Client: What surface does this nanobody cover on its target, a gamma-glutamylcyclotransferase family protein from Betaproteobacteria?

Consultant: Mostly a patch of beta strands and nearby loops, including the N-terminus. All structures and binding outcomes here are computed, not measured.

Client: The target sequence is: MPNLVFVFGTLKEGFPNFTTNKGVRVGGTFMTVERYPLYLVGERFTPWLVDAAGEGEQVVGQVFEVDEPALAAMDALERITEPDGYRRVTLEVETLGDAQRTTLGVQVYIKPREQLTPTEVRLGPLQEYTLEHAKLYRRRSL

The starting nanobody is: DVQLQESGGGLVQAGGSLRLSCAASGSISNFLAVGWWRQAPGKEREFVARIFRDGTIQLADSVKGRFTISIDSAENTLALQMNRLKPEDTAVYYCFAIARQIYWGQGTQVTVSS

In silico complex, binder last:
Amino acid sequence: MPNLVFVFGTLKEGFPNFTTNKGVRVGGTFMTVERYPLYLVGERFTPWLVDAAGEGEQVVGQVFEVDEPALAAMDALERITEPDGYRRVTLEVETLGDAQRTTLGVQVYIKPREQLTPTEVRLGPLQEYTLEHAKLYRRRSL
Amino acid sequence: DVQLQESGGGLVQAGGSLRLSCAASGSISNFLAVGWWRQAPGKEREFVARIFRDGTIQLADSVKGRFTISIDSAENTLALQMNRLKPEDTAVYYCFAIARQIYWGQGTQVTVSS
């Protein structure tokens, strides 16, 4: 059965890695209920959502209905089994700009706080990863 | 907790029509969205149609012009009117609702004979 996945960075519709996201978009825009730091990190300007609830901003993103094959493809892109990869966790998001606010439990790719070297932060904390930010992004080579 | 129950599936000849219904235990008007996915034998599940709380409708390209999704507020049911059915529409059709989480029905079989 499909899962709800929140994307805030390159997997968003219109962004560099969207071709890997085979989900069906739940229309509208969402934001995290809690605050989280969203940074552009390192030489590739990679958007990291850091597992430090209460810091940063409520982060704006998109929600997708994602079946198991699609989830596996996203997991591979995010390298969730690697020591330096993301971890897929559950958090809450809420509808943005909707007259009736709805809170959803969703899965998200987050970076453990321990992976962040402060001197590698290039920009942030951000509320939203934009197309201007995406111009800086470089895909992992090799 | 949300309970969803589909009905209206069955066997139909190509070119025919069927109407699926989905009854919900909670008020459908309060869900963020309600809709249908389907799964054909040996295939991945496929999005079919969704209606959002604000009335916005999304249909898969494969069913545009043939399927209509609607809500009957008085009966608290979601409906899928399926016209000009093709053998390729043969699948188990699942009702779903999005609220705090995504909820699923048990599915109803639609079989379209050539």

Consultant: We number sequentially along each chain, without an antibody numbering scheme. Every substitution is in the binder, and each mutant is compared with the template, the best design so far.

Client: Suppose someone swaps Arg100 to Leu and Ile102 to Val, both in CDR3. Is that a predicted upgrade?

Consultant: No, a large downgrade, with no reliable docking. In the template, Arg100 forms a salt bridge with target Glu92 and a backbone hydrogen bond with Gly105, while Ile102 rests on target Leu4 and Glu65. Leucine lacks the charge and valine is shorter, so either could be responsible.

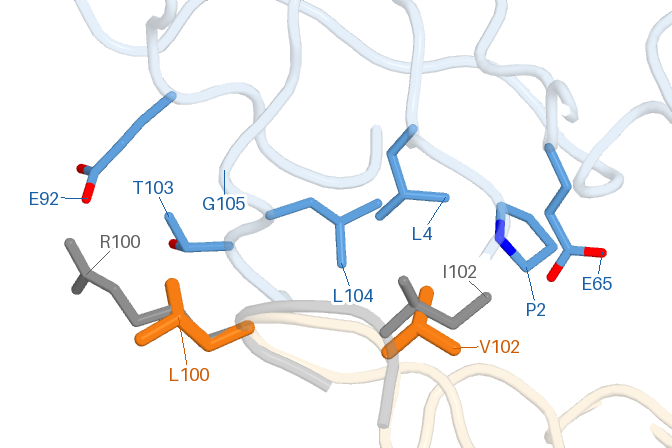
Arg100 to Leu and Ile102 to Val near target Leu4, Glu65, Glu92 and Gly105, with old side chains gray, new ones orange and target residues blue. In every panel, a dashed line is a polar contact in that particular model; the description keeps to bonds found in a majority of the models.

Client: Do Arg53 to Asn in CDR2 and Phe96 to Trp in CDR3 make the modelled binder stickier?

Consultant: No, far less sticky, and its placement becomes uncertain. Arg53 pairs with target Asp98 and hydrogen-bonds to Thr102 and the Gln100 backbone; Phe96 lies against target Glu65. Asparagine may fall short, or tryptophan may crowd its neighbors.

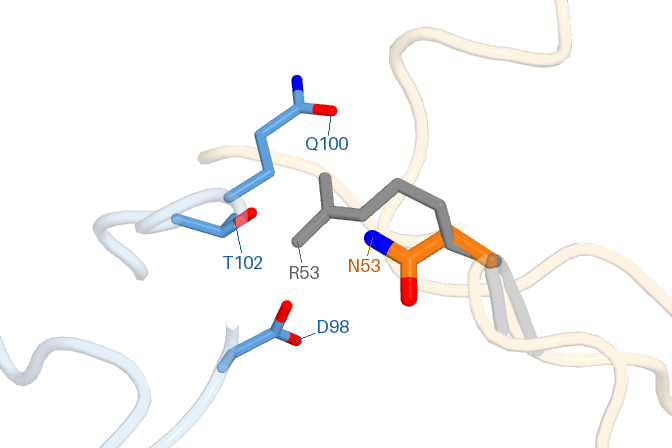
Arg53 to Asn, overlaid on the template's pose, with target Asp98, Gln100 and Thr102.

Client: Could Ile98 to Lys in CDR3 give a tighter predicted hold?

Consultant: No, a much looser hold, without a dependable binding mode. Ile98 nestles among target Leu4, Val26, Glu65 and Leu104. Despite the glutamate, that is mostly a greasy patch, where burying a charge is probably costly.

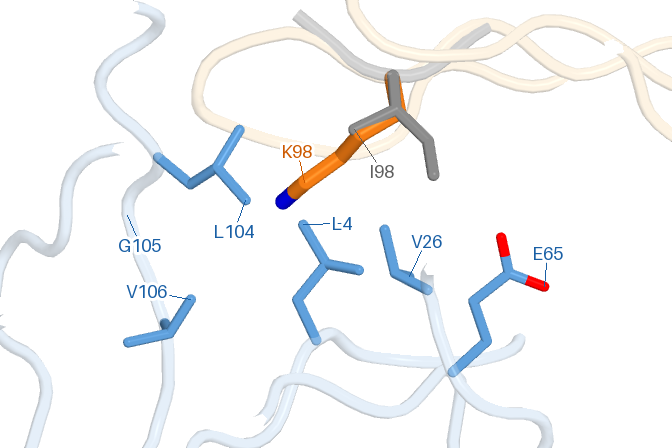
Ile98 to Lys, overlaid on the template's pose, with target Leu4, Val26, Glu65 and Leu104.

Client: Up, down or flat: how does Ala33 to Ser in CDR1 affect predicted binding?

Consultant: Up, so this becomes the template. Neither residue steadily touches the target, and binder Arg50 loses its hydrogen bond to the target's Arg25 backbone. The contacts don't explain the gain.

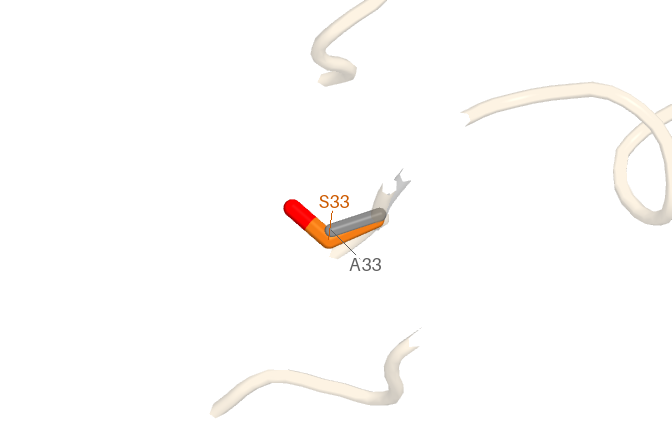
Ala33 to Ser, with no target residue close enough to draw.

Client: Would Arg50 to Thr in CDR2 strengthen the modelled grip?

Consultant: No, it weakens the grip greatly, leaving no trustworthy arrangement. Arg50 makes a salt bridge with target Glu65, and short, neutral threonine offers neither the reach nor the charge.

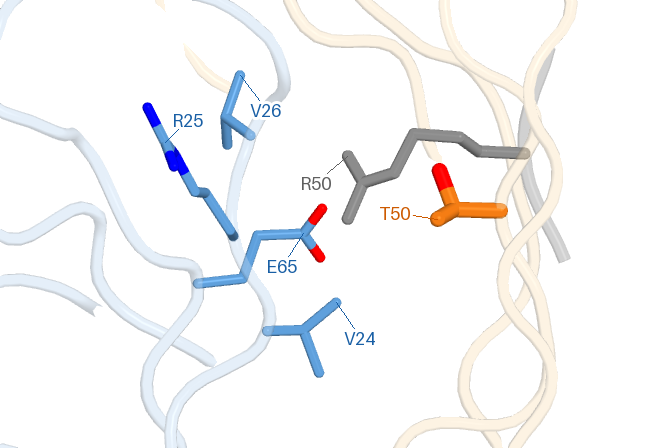
Arg50 to Thr beside target Val24, Arg25, Val26 and Glu65.

Client: Does Leu32 to Pro in CDR1 sacrifice predicted strength?

Consultant: Yes, a great deal, and the docking is unresolved. Leu32 covers target Phe30, Thr95 and Leu104. Proline reaches less far and constrains the backbone, so it may spoil both that packing and the loop's shape.

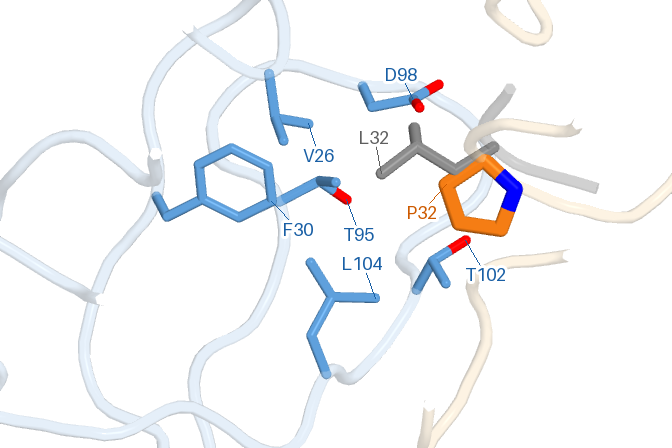
Leu32 to Pro near target Phe30, Thr95 and Leu104.

Client: Suppose we swap Arg50 to Lys. Is an upgrade expected?

Consultant: No, a downgrade. Lysine keeps the salt bridge to target Glu65 and adds a hydrogen bond to the Arg25 backbone, but binder Ile102 loses contact with Glu65. Charge probably preserves the docking, while arginine's broader tip may fit better.

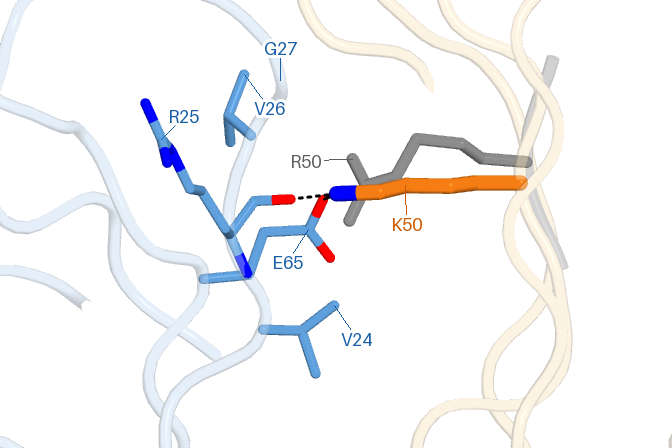
Arg50 to Lys with target Arg25 and Glu65.

Client: Does Phe52 to Val in CDR2 make it stickier in the prediction?

Consultant: No, less sticky. Phenylalanine spans target Val26 and Gly27, whereas valine reaches only Gly27. Binder Leu32 also trades target Leu104 for Val26. The smaller side chain seems to cover this stretch less well.

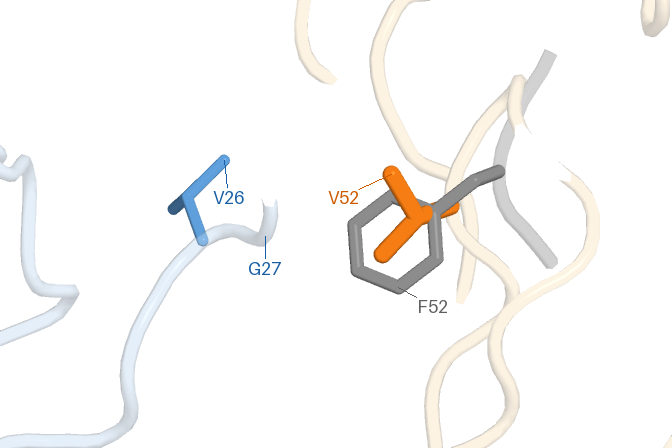
Phe52 to Val beside target Val26 and Gly27.

Client: Could Arg50 to Met tighten the computed hold?

Consultant: No, the hold is far looser, with no convincing placement. Methionine is long but cannot replace the salt bridge to target Glu65. Alongside threonine and lysine, that suggests length is insufficient without a positive charge.

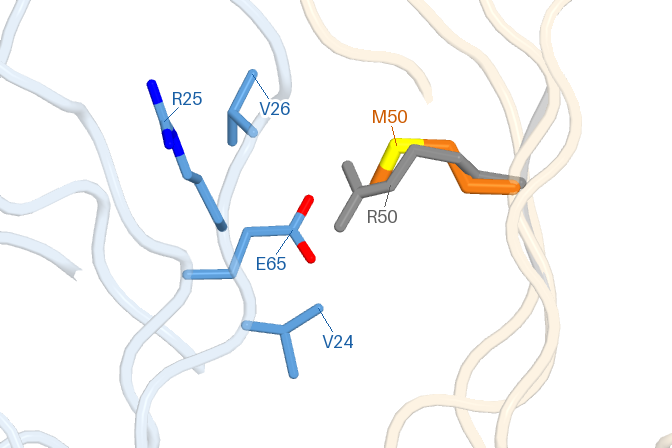
Arg50 to Met, overlaid on the template's pose, with target Val24, Arg25, Val26 and Glu65.

Client: Which way does Gln58 to Ile in CDR2 move predicted binding: up, down or flat?

Consultant: Sharply down, and the complex becomes uncertain. Gln58 only grazes target Val24 and Arg25, which hardly explains so large a drop. A branched, nonpolar residue may be awkward at this edge.

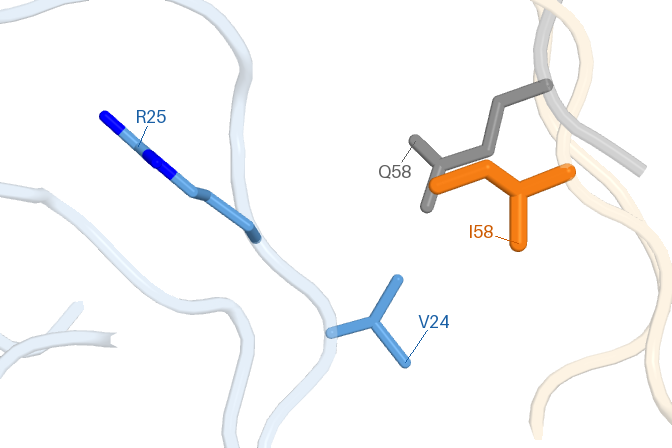
Gln58 to Ile near target Val24 and Arg25.

Client: Would Phe52 to Tyr together with Ile102 to Gln strengthen the predicted grip?

Consultant: No, they weaken it severely, and no reliable docking remains. Phe52 lies on target Val26 and Gly27, and Ile102 on target Leu4 and Glu65. Both substitutions add polarity at packing positions, and this mutant cannot separate their effects.

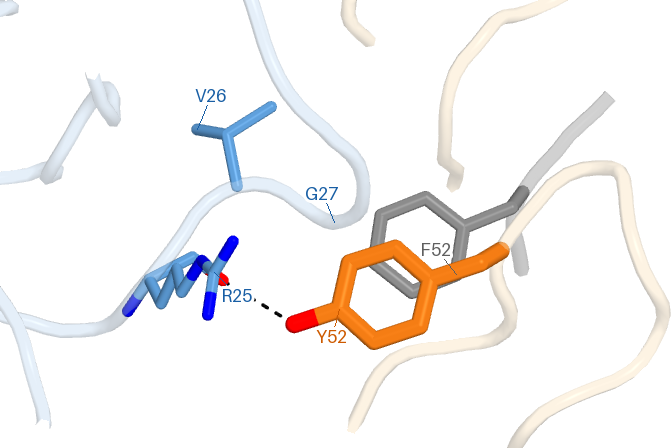
Phe52 to Tyr with target Arg25, Val26 and Gly27.

Client: Do Phe52 to His and Ile102 to Tyr sacrifice modelled strength?

Consultant: Yes, strength is sacrificed. Histidine stays on target Gly27 and hydrogen-bonds to its backbone, but leaves Val26. Tyrosine keeps target Leu4 and Glu65 and adds Pro2, while binder Arg45 loses target Met1. The new contacts apparently don't compensate, though neither substitution can be singled out.

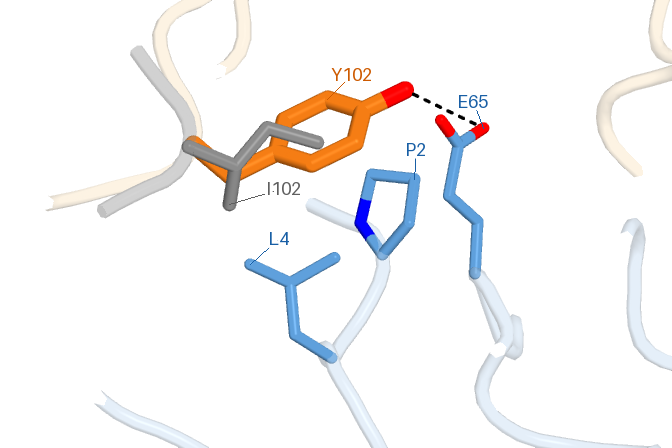
Ile102 to Tyr with target Pro2, Leu4 and Glu65.

Client: Suppose we try Arg53 to Tyr, plus Gln101 to Asn in CDR3. Is that a predicted upgrade?

Consultant: No, a major downgrade, with the placement in doubt. Gln101 merely brushes target Leu4, whereas Arg53 engages target Asp98, Gln100 and Thr102. Losing arginine is the likelier cause, but both mutants that remove it carry a second change.

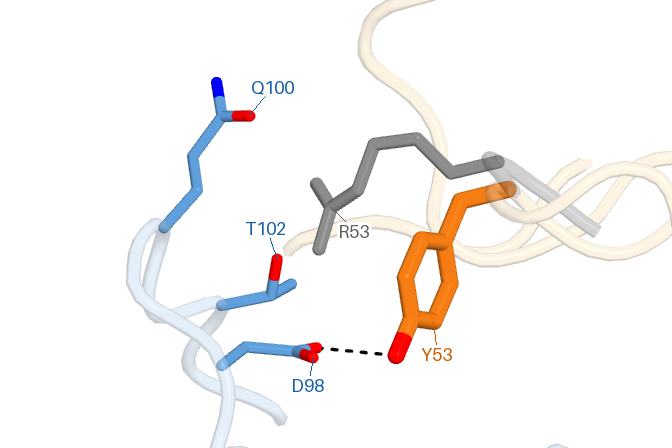
Arg53 to Tyr near target Asp98, Gln100 and Thr102.

Client: Is Phe96 to Met expected to make it stickier?

Consultant: No, less sticky. The ring presses against target Glu65, which methionine scarcely reaches. Binder Trp37, in the framework, loses its Glu65 hydrogen bond and its contact with target Val24. Binder Leu32 trades target Thr95 for Val26, and binder Ile102 gains target Pro2. The ring may help organize the packing around Glu65.

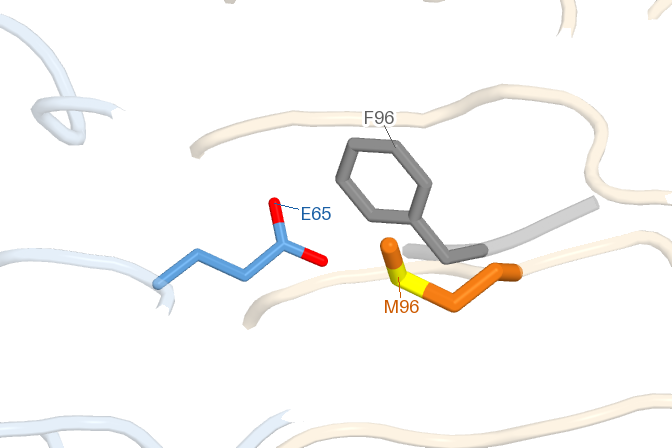
Phe96 to Met beside target Glu65.

Client: Could Val34 to Ile in CDR1 and Ala99 to Asp in CDR3 give a tighter predicted hold?

Consultant: Yes, a much tighter hold, and both join Ser33 in the template. Position 34 makes no steady target contact before or after, and 99 only skims target Thr102, Thr103 and Leu104 either way. The gains lie in the framework: Arg45 forms a salt bridge with target Asp67, and Trp104 hydrogen-bonds to the target's Pro2 backbone. The binder may sit slightly differently, but neither substitution can be credited alone.

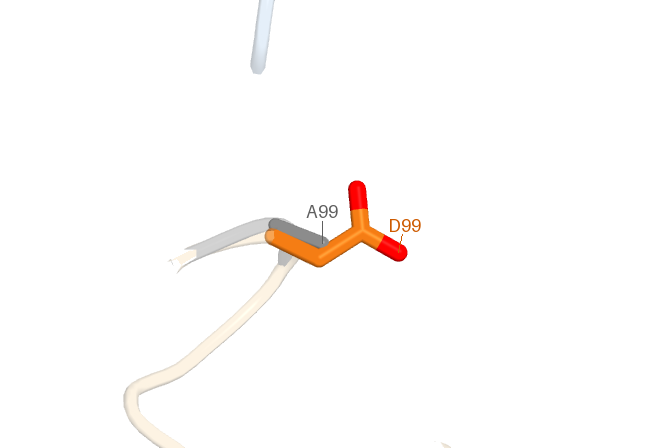
Ala99 to Asp, with no target residue close enough to draw.

Client: Up, down or flat for predicted binding with Phe52 to Tyr by itself?

Consultant: Up, and it is carried forward. In this template Phe52 rests only on target Gly27. Tyrosine keeps that contact and adds a hydrogen bond to its backbone, although binder Ile98 loses target Glu65. Glycine leaves the backbone accessible, which plausibly suits a ring with a hydroxyl. This casts suspicion on binder Gln102 in the earlier pairing, though the template has changed too.

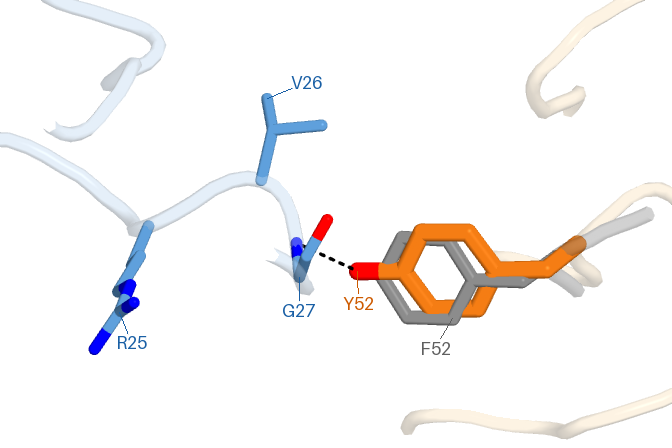
Phe52 to Tyr alongside target Arg25, Val26 and Gly27.

Client: Would Ile98 to Asn strengthen the computed grip?

Consultant: No, it weakens the grip drastically, with no credible docking. Ile98 sits against target Leu4, Val26 and Leu104. Since neutral asparagine fares as poorly as lysine, this patch probably disfavors polar side chains generally.

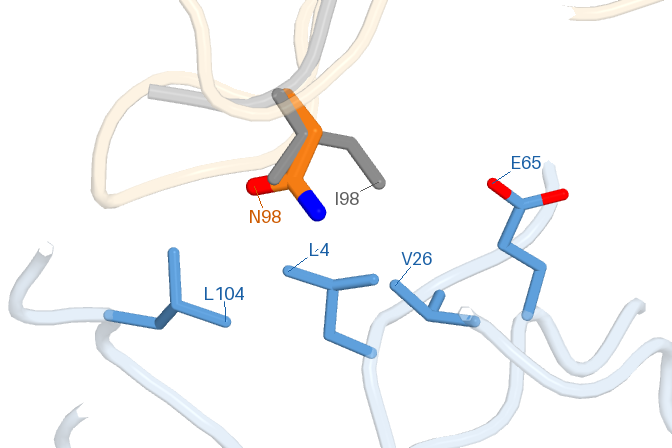
Ile98 to Asn, overlaid on the template's pose, with target Leu4, Val26, Glu65 and Leu104.

Client: Does Leu32 to Tyr sacrifice predicted strength?

Consultant: No, strength is roughly preserved, and the template keeps leucine. Tyrosine retains target Phe30 and Thr95, gives up Leu104, and gains Val26, Thr102 and a hydrogen bond to the Gly27 backbone. There seems to be room for a ring, but extra contacts bring no clear advantage.

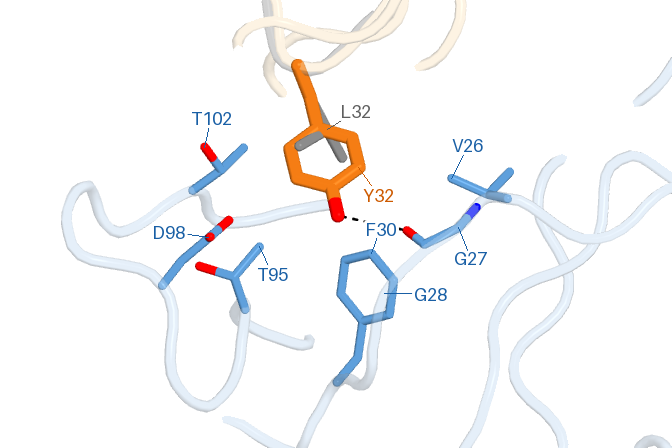
Leu32 to Tyr with target Val26, Gly27, Phe30, Thr95 and Thr102.

Client: Which design comes out best overall?

Consultant: The one carrying Ala33 to Ser, Val34 to Ile, Phe52 to Tyr and Ala99 to Asp. Its interface is confidently modelled, and it is predicted to bind far better than the start.

Its sequence is: DVQLQESGGGLVQAGGSLRLSCAASGSISNFLSIGWWRQAPGKEREFVARIYRDGTIQLADSVKGRFTISIDSAENTLALQMNRLKPEDTAVYYCFAIDRQIYWGQGTQVTVSS

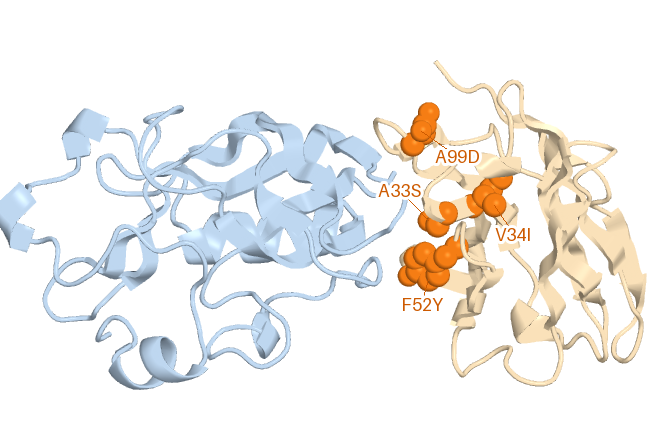
The final complex, with the target pale blue, the binder pale orange and side chains that differ from the start as orange spheres.

Client: So what does this target want from a binder?

Consultant: The predictions favor hydrophobic packing beside well-placed charges. Binder Ile98 covers target Leu4, Val26 and Leu104, while position 32 suits leucine or tyrosine against target Phe30 and Thr95. Target Glu65 is best served by binder Arg50, with Phe96 and Trp37 around it. At binder 52, tyrosine is favored for reaching the target's Gly27 backbone.

Binder Arg53, Arg100 and Ile102 look worth keeping, though that evidence comes from paired substitutions. The framework contributes too, with Arg45 meeting target Asp67 and Glu68, and Trp104 meeting target Met1 and Pro2. Ser33 and the Ile34 and Asp99 pair are favored despite little direct contact.

On the binder, the predictions argue against polar residues at 98, neutral ones at 50, proline at 32, isoleucine at 58, and giving up the ring at 52 or 96.